Mutations in a nanobody designed against high mobility group protein B1

The target is high mobility group protein B1: MGKGDRKKPRGKMSSYAFFVQTCREEHKKRHPDASVNFSEFSKKCSERWKTMSAKEKGKFEDMAKADKARYEREMKTYIPPKGETKKKFKDPNAPKRPPSAFFLFCSEYRPKIKGEHPGLSIGDVAKKLGEMWNNTAADDKQPYERKAAKLKGKYEKDTAAYRL

The starting nanobody, numbered sequentially along its chain, is: QVQLQESGGGLVQPGGSLRLSCAASGDTSRIYIMGWYRQSPGKQRELVATIMISGTTDHVYSVKGRFTISRENAKNAWYLQMNSLKPEDTGVYYCHALRLHRPSSWGQGTQVTVSS

In silico complex, binder last:
Amino acid sequence: MGKGDRKKPRGKMSSYAFFVQTCREEHKKRHPDASVNFSEFSKKCSERWKTMSAKEKGKFEDMAKADKARYEREMKTYIPPKGETKKKFKDPNAPKRPPSAFFLFCSEYRPKIKGEHPGLSIGDVAKKLGEMWNNTAADDKQPYERKAAKLKGKYEKDTAAYRL
Amino acid sequence: QVQLQESGGGLVQPGGSLRLSCAASGDTSRIYIMGWYRQSPGKQRELVATIMISGTTDHVYSVKGRFTISRENAKNAWYLQMNSLKPEDTGVYYCHALRLHRPSSWGQGTQVTVSS
């Protein structure tokens, strides 16, 4: 479960999202610096979820219910940033989150889609990028997965050093 | 690389129909987006329609209801059915194939002329 160290509440997580988070944490423990094939990882998560018993799914559903209650409580006291002061201090030296494989893919192909189809809205371009990624073969995803894994590894090392 | 060959263009009266074909050869695996583009005299090339590898299609507003992009996987071919043609549809029509990690491929173009 993520930390709520910012004023804006962390978004709600579904039962499946909690399951995926658990899968990711297990993978990270076994292979702390290994690259992750996001498409294959997501496919494995989805297939595993479909075969899980109702009892096994139930614990993640309980987590989602509790998180919904957490989110609703926090949203009651949240003041949107529109015209509001930011928190007083944010350490500019804190490591920044690494990009996902999908983000790296979008960074490369968004200009190409926009340039070749200037009449599409920002939302329509995003839909095409998402649909393209969801249908991208594993071989074509690998360069983005490798780069994302390297950046994640660097982030984890930088974060460990920052905390010391 | 992928080579693209358009065909089916020609001279047609307003209100008429044409069917453009795009045949792909060479390394045709994993074409993620196939598009039809057109270039009218004195204008830049513009998108007309796309079909994603998933089968999802999109058409620009000016051709919706008149043009239909489609695909025939068995022949490695893509089509643009053009109905209710107007003089403003005149131009050179190109097919374009987007693959990842490779340069995009363009056909040589086929002329469509809509005139009385």
């Amino acid at each position: 479960m993520g930390k709520g160290d910012r004023k804006k509440p962390r978004g709600k997580m579904s039962s499946y999202a909690f399951f995926v988070q658990t899968c990711r944490e297990e993978h990270k423990k076994r292979h702390p610096d290994a690259s992750v094939n996001f498409s294959e990882f997501s496919k494995k998560c989805s297939e595993r979820w479909k075969t899980m018993s109702a009892k096994e799914k139930g614990k993640f559903e309980d987590m989602a219910k509790a998180d919904k209650a957490r989110y609703e409580r926090e949203m009651k006291t949240y003041i949107p940033p529109k015209g509001e002061t930011k928190k007083k201090f944010k350490d500019p030296n804190a490591p920044k989150r690494p990009p996902s494989a999908f983000f790296l893919f979008c960074s490369e192909y968004r200009p190409k889609i926009k340039g070749e189809h200037p009449g599409l809205s920002i939302g329509d371009v995003a839909k095409k990028l998402g649909e393209m990624w969801n249908n991208t073969a594993a071989d074509d995803k690998q360069p983005y997965e490798r780069k994302a894994a390297k950046l994640k590894g660097k982030y984890e090392k930088d974060t460990a050093a920052y905390r010391l | 690389q992928v080579q693209l060959q358009e065909s089916g263009g020609g001279l047609v009266q307003p209100g008429g129909s044409l069917r453009l074909s795009c045949a792909a050869s060479g390394d045709t695996s994993r074409i993620y987006i196939m598009g039809w583009y057109r270039q009218s005299p004195g204008k830049q090339r513009e998108l007309v329609a796309t079909i994603m590898i998933s089968g999802t299609t999109d058409h620009v507003y000016s051709v919706k209801g008149r043009f239909t992009i489609s695909r025939e996987n068995a022949k490695n071919a893509w089509y643009l059915q053009m109905n209710s043609l107007k003089p403003e549809d005149t131009g050179v029509y190109y097919c374009h194939a987007l693959r990842l990690h490779r340069p995009s491929s363009w056909g040589q173009g086929t002329q469509v002329t809509v005139s009385s």

Nothing here is measured: all structures and effects on binding are computed predictions.

1. L98->I changes a residue in the binder's CDR3 loop that rests against target M132. If it is introduced, the predicted verdict for binding is impairment. The model cannot place the mutant reliably, so its contacts are unknown. Isoleucine branches closer to the backbone than leucine and may suit the loop less well. The starting sequence remains the working design.

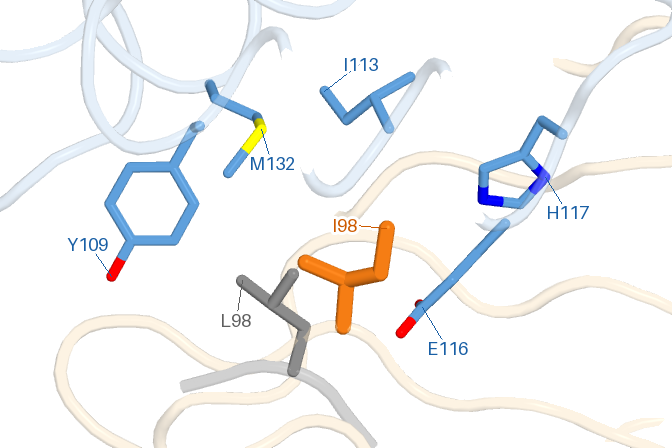
L98->I near target Y109, I113, E116, H117 and M132, with the old side chain in gray, the new one in orange and target residues in blue. These views use one predicted model apiece and draw its polar contacts as dashes; only those that persist from model to model count as bonds in the text.

2. H101->G removes a CDR3 side chain that lies against target D140 and Y144 and hydrogen-bonds to the D140 backbone. Introduce it and the model gives essentially no shift in binding. The hydrogen bond from this position's backbone to target Y109 survives. Elsewhere, gains such as binder I33 meeting target K128 may offset losses such as the salt bridge from binder R30 to target D139. Histidine appears dispensable, but the working design keeps it.

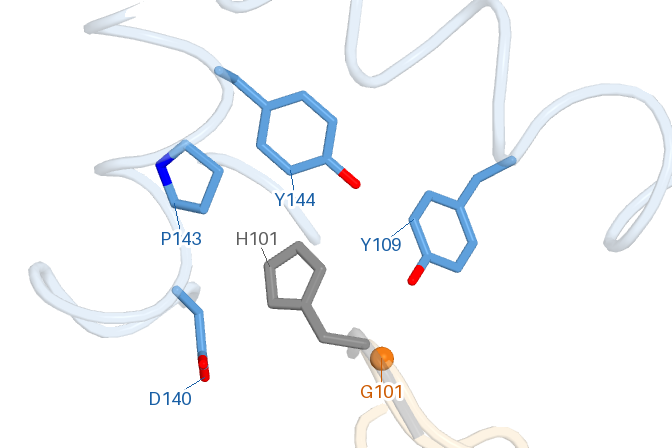
H101->G beside target Y109, D140, P143 and Y144.

3. Y32->W + S54->D + L98->F alters all three binding loops. In CDR1, Y32 touches target M132 and T136 and hydrogen-bonds to D140 and the A137 backbone. In CDR2, S54 hydrogen-bonds to target E131, while CDR3's L98 contacts target M132. Model output for the combination: severely impaired binding. No dependable pose emerges, and the mutant is dropped. Aspartate may be repelled by E131, although no mutation can be blamed individually.

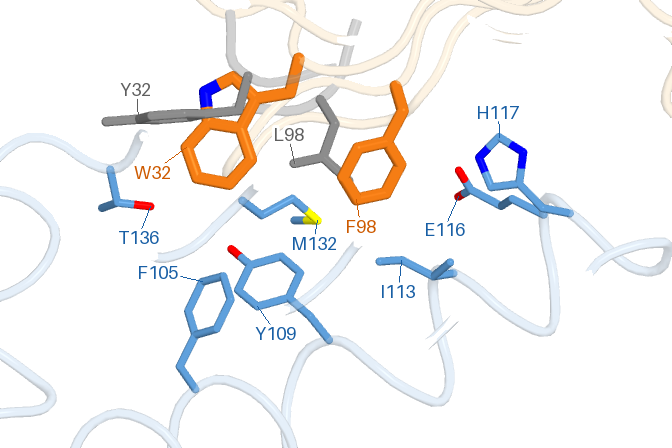
Y32->W and L98->F with target F105, Y109, M132 and T136 among their neighbors.

4. H101->L puts an aliphatic side chain where the binder's histidine meets target D140 and Y144. Assuming the binder acquires it, the complex is expected to be less stable. Its docking is uncertain, and H101 stays. Since glycine is tolerated, the likelier problem is the fit of branched leucine rather than the absence of histidine.

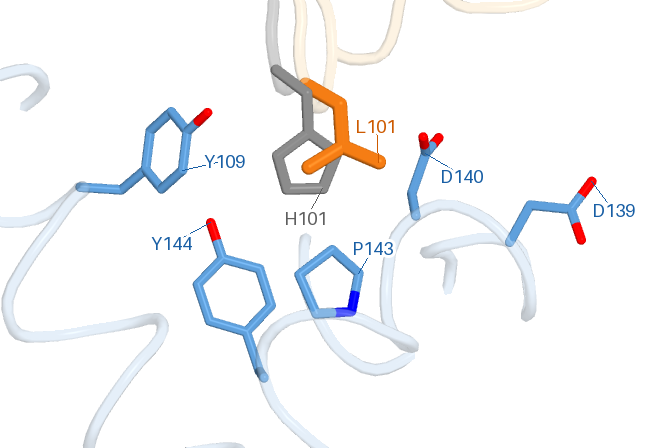
H101->L, overlaid on the earlier pose, near target Y109, D140 and Y144.

5. L100->P replaces a CDR3 leucine nestled among target F105, Y109, M132, T136 and D140. This variant shows much poorer predicted binding. It has no trustworthy placement and is discarded. Proline shortens the hydrophobic reach and restricts the backbone, either of which could unsettle the loop.

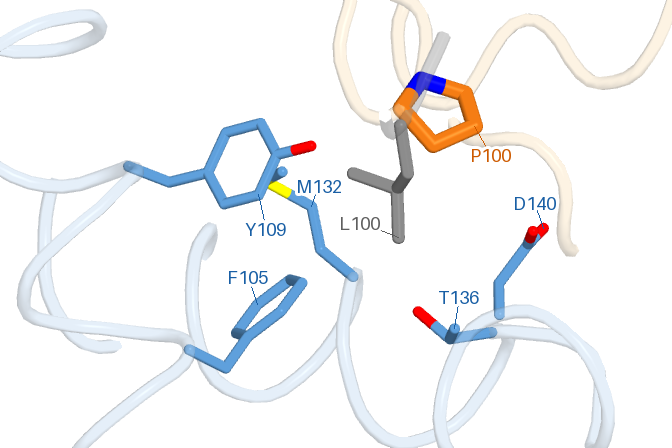
L100->P among target F105, Y109, M132, T136 and D140.

6. R99->K exchanges positive side chains at a CDR3 position that only grazes target Y109. If lysine is introduced, the computed verdict for binding is improvement. It makes equally little contact, and neighboring binder L98 loses its hold on target M132. These contacts do not explain the gain. The mutant becomes the working design.

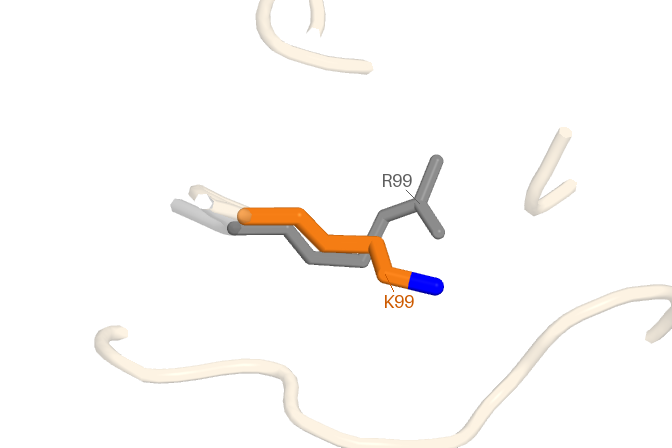
R99->K, with no target residue near enough to be drawn.

7. L98->F enlarges a binder residue that now leans on target K112. Introduce it and the result is a decline in predicted binding. The ring keeps K112 and reaches target Y109 and M132, but binder M52 loses target K128 and binder H101 no longer packs against target D140. Fitting the ring in may cost more elsewhere than it gains locally, and L98 is retained.

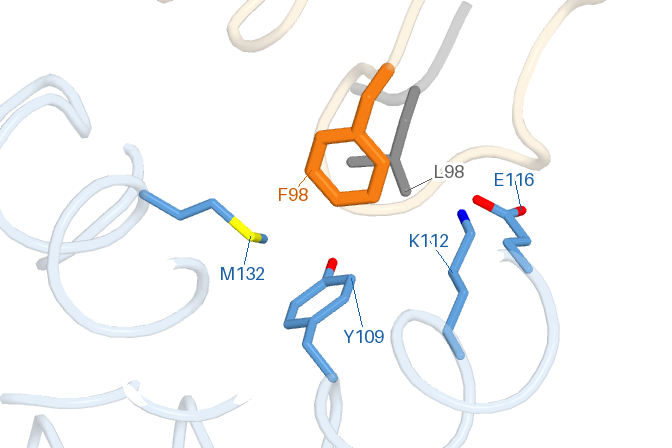
L98->F near target Y109, K112, E116 and M132.

8. R30->F replaces a CDR1 arginine that touches target A137 and forms salt bridges with D139 and D140. Model output for this mutation: impaired binding. Phenylalanine preserves only the A137 contact. An uncharged ring cannot pair with the acidic patch, which probably accounts for the loss. The working design keeps R30.

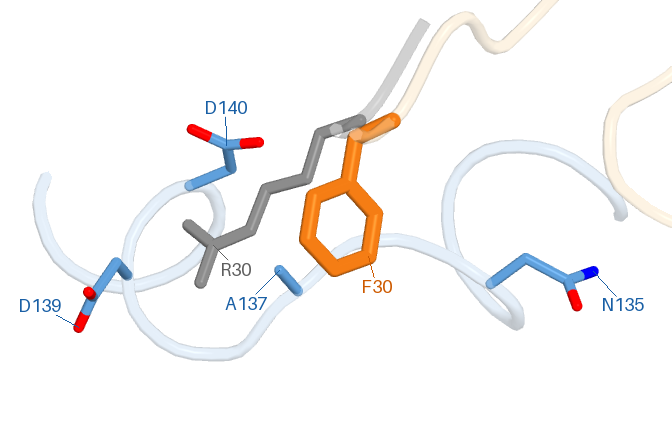
R30->F facing target N135, A137, D139 and D140.

9. Y32->L removes a binder tyrosine that sits against target T136 and D140 and hydrogen-bonds to D140 and the A137 backbone. Assuming the binder acquires leucine, the modelled complex is less stable. L32 touches only target M132, while binder R30 loses its salt bridge to target D139 and binder M52 parts from M132. The lost polar bonds may go uncompensated in this setting, and the mutation is not kept.

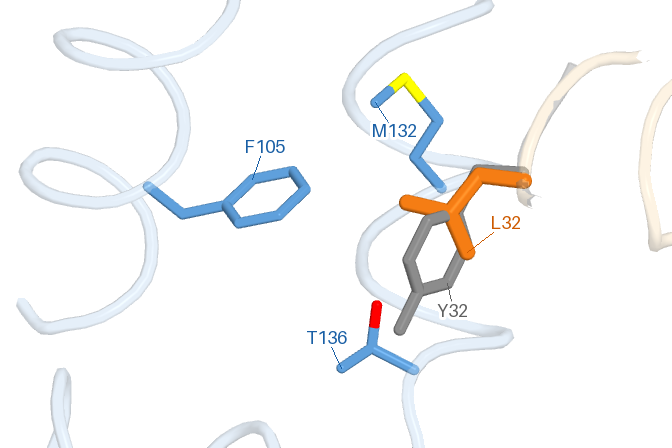
Y32->L near target F105, M132 and T136, with the old binder overlaid on the new pose.

10. H101->L is tested again, now alongside K99, with the histidine still contacting target D140 and Y144. The variant shows far poorer computed binding. Its position on the target is again unresolved, which supports the inference that leucine fits this site badly. The working design is unchanged.

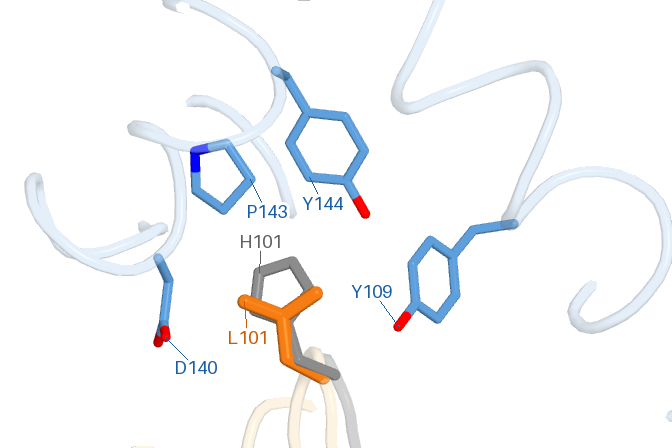
H101->L, superimposed on the earlier pose, beside target Y109, D140, P143 and Y144.

11. D58->F + L98->F + L100->F installs three aromatic rings. In CDR2, D58 forms a salt bridge with target K128; L98 touches target K112, and L100 contacts target F105, Y109, T136 and D140. If all three are introduced, the predicted verdict for binding is severe impairment. The model finds no convincing arrangement, and the set is rejected. Crowding in CDR3 and loss of a polar partner for K128 are possible causes that this mutant cannot separate.

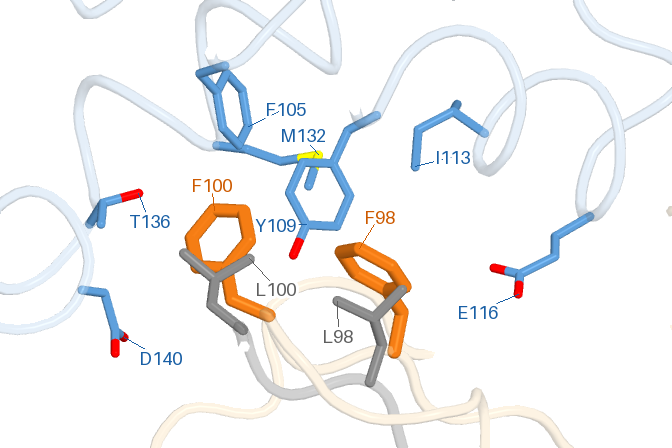
L100->F and L98->F near target F105, Y109, I113, M132 and D140.

12. Y32->K + L98->F + H101->F replaces the binder's tyrosine at target T136, A137 and D140, its leucine at K112, and its histidine at D140 and Y144. Introduce these together and the model gives an improvement in binding. F98 spreads across target Y109, K112, I113, E116, H117 and M132. F101 keeps the backbone hydrogen bond to Y109 and lies against D140 and Y144, while K32 touches M132. Binder R30 loses target A137 and D139, and binder D58 now sits near the like-charged target D124.

The broad packing of F98 plausibly helps, but L98->F alone is unfavorable, so the gain belongs to the combination. All three mutations enter the working design.

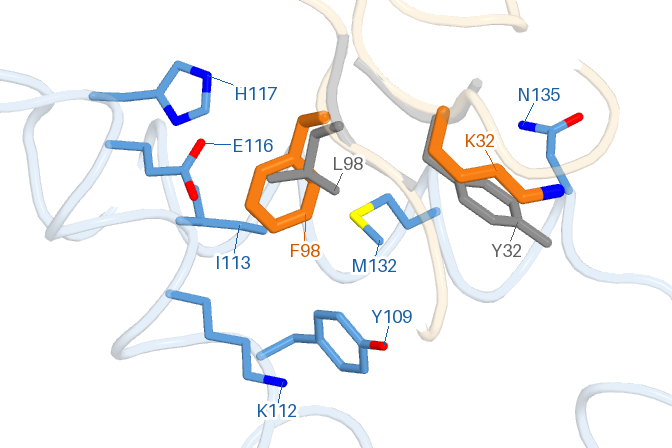
L98->F and Y32->K near target Y109, K112, I113, E116, H117 and M132, with the old binder overlaid on the new pose.

13. K32->R + T56->N + F98->Y makes three conservative substitutions. Binder K32 touches target M132, CDR2's T56 hydrogen-bonds to target E131, and F98 covers the target patch around Y109 and I113. Model output for the set: strongly impaired binding. The mutant cannot be docked with confidence and is set aside. A buried hydroxyl at position 98 could be costly, but either other mutation may be responsible.

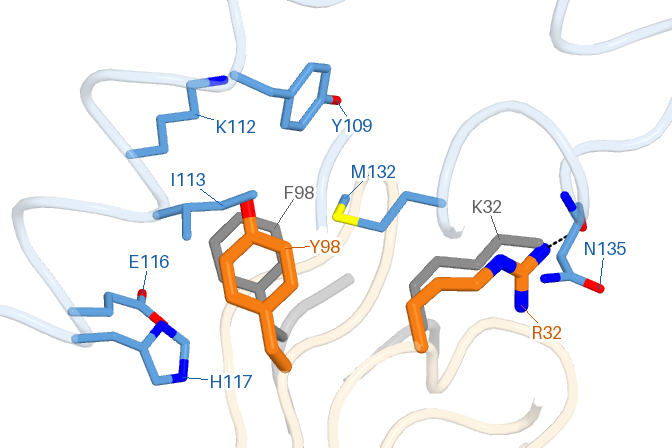
F98->Y and K32->R near target Y109, I113, E116, H117, M132 and N135.

14. D58->T neutralizes a CDR2 residue that forms a salt bridge with target K128 and lies close to target D124. Assuming the binder acquires threonine, the complex is predicted to be more stable. T58 hydrogen-bonds to K128, so the lysine keeps a partner while the likely repulsion from D124 disappears. That relief apparently outweighs the salt bridge, and T58 joins the working design.

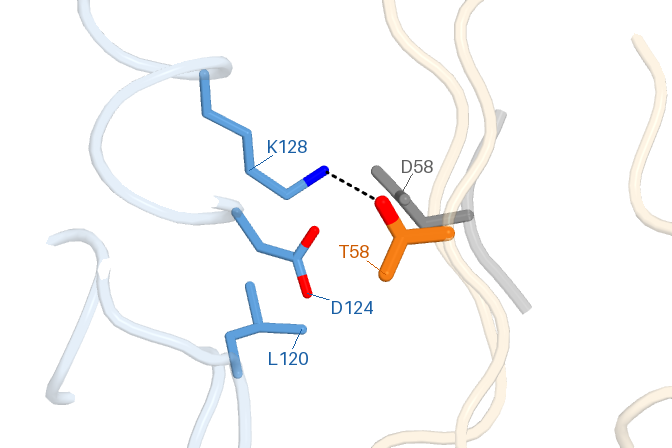
D58->T beside target L120, D124 and K128.

15. I33->M + F98->M + L100->F reshapes the binder's hydrophobic contacts. In CDR1, I33 rests on target I113, K128 and M132; F98 spans the adjoining patch, and L100 meets target Y109 and D140. This variant shows much poorer modelled binding. With no reliable pose, the cause is uncertain, though flexible methionines may fill these spaces less well. None of the mutations is adopted.

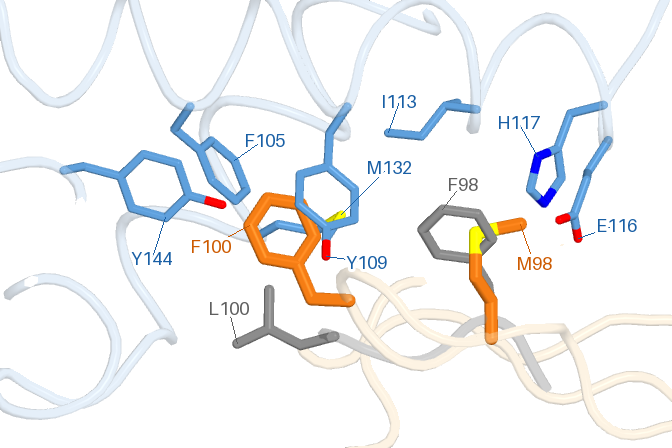
F98->M and L100->F, overlaid on the earlier pose, near target F105, Y109, I113, M132 and Y144.

The best design carries Y32->K + D58->T + L98->F + R99->K + H101->F. It is predicted to bind far better than the start, with moderate confidence in the interface. Its sequence is: QVQLQESGGGLVQPGGSLRLSCAASGDTSRIKIMGWYRQSPGKQRELVATIMISGTTTHVYSVKGRFTISRENAKNAWYLQMNSLKPEDTGVYYCHAFKLFRPSSWGQGTQVTVSS

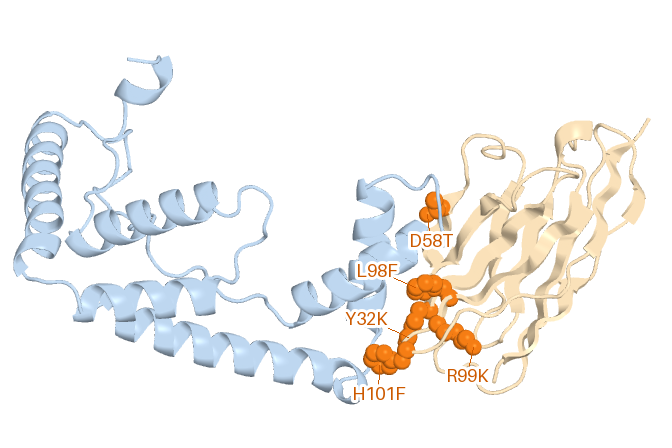
The final complex, with the target in pale blue, the binder in pale orange and side chains that differ from the start as orange spheres.

For this target, the predictions favor hydrophobic packing on the helical surface around Y109, I113 and M132, supplied by binder I33, F98 and L100. Phenylalanine at 98 is favored only in company with K32 and F101, the latter lying against target D140 and Y144. Lysine is preferred to arginine at binder position 99, for reasons the contacts do not reveal.

Around this core, the predictions favor a positive residue at binder position 30 facing target D140, and a neutral hydrogen-bonding residue at 58 between target K128 and D124. The modelled interface also retains small hydroxyl side chains at binder 50, facing target K128, and at 54 and 56, facing target E131. Binder Y37, H96 and S104 hydrogen-bond to target E116. The predictions argue against negative charge near target D124 and, in the binder, phenylalanine at 30, leucine at 32 or 101, isoleucine at 98 and proline at 100. Phenylalanine at 100 is also suspect, though it is tested only in combinations.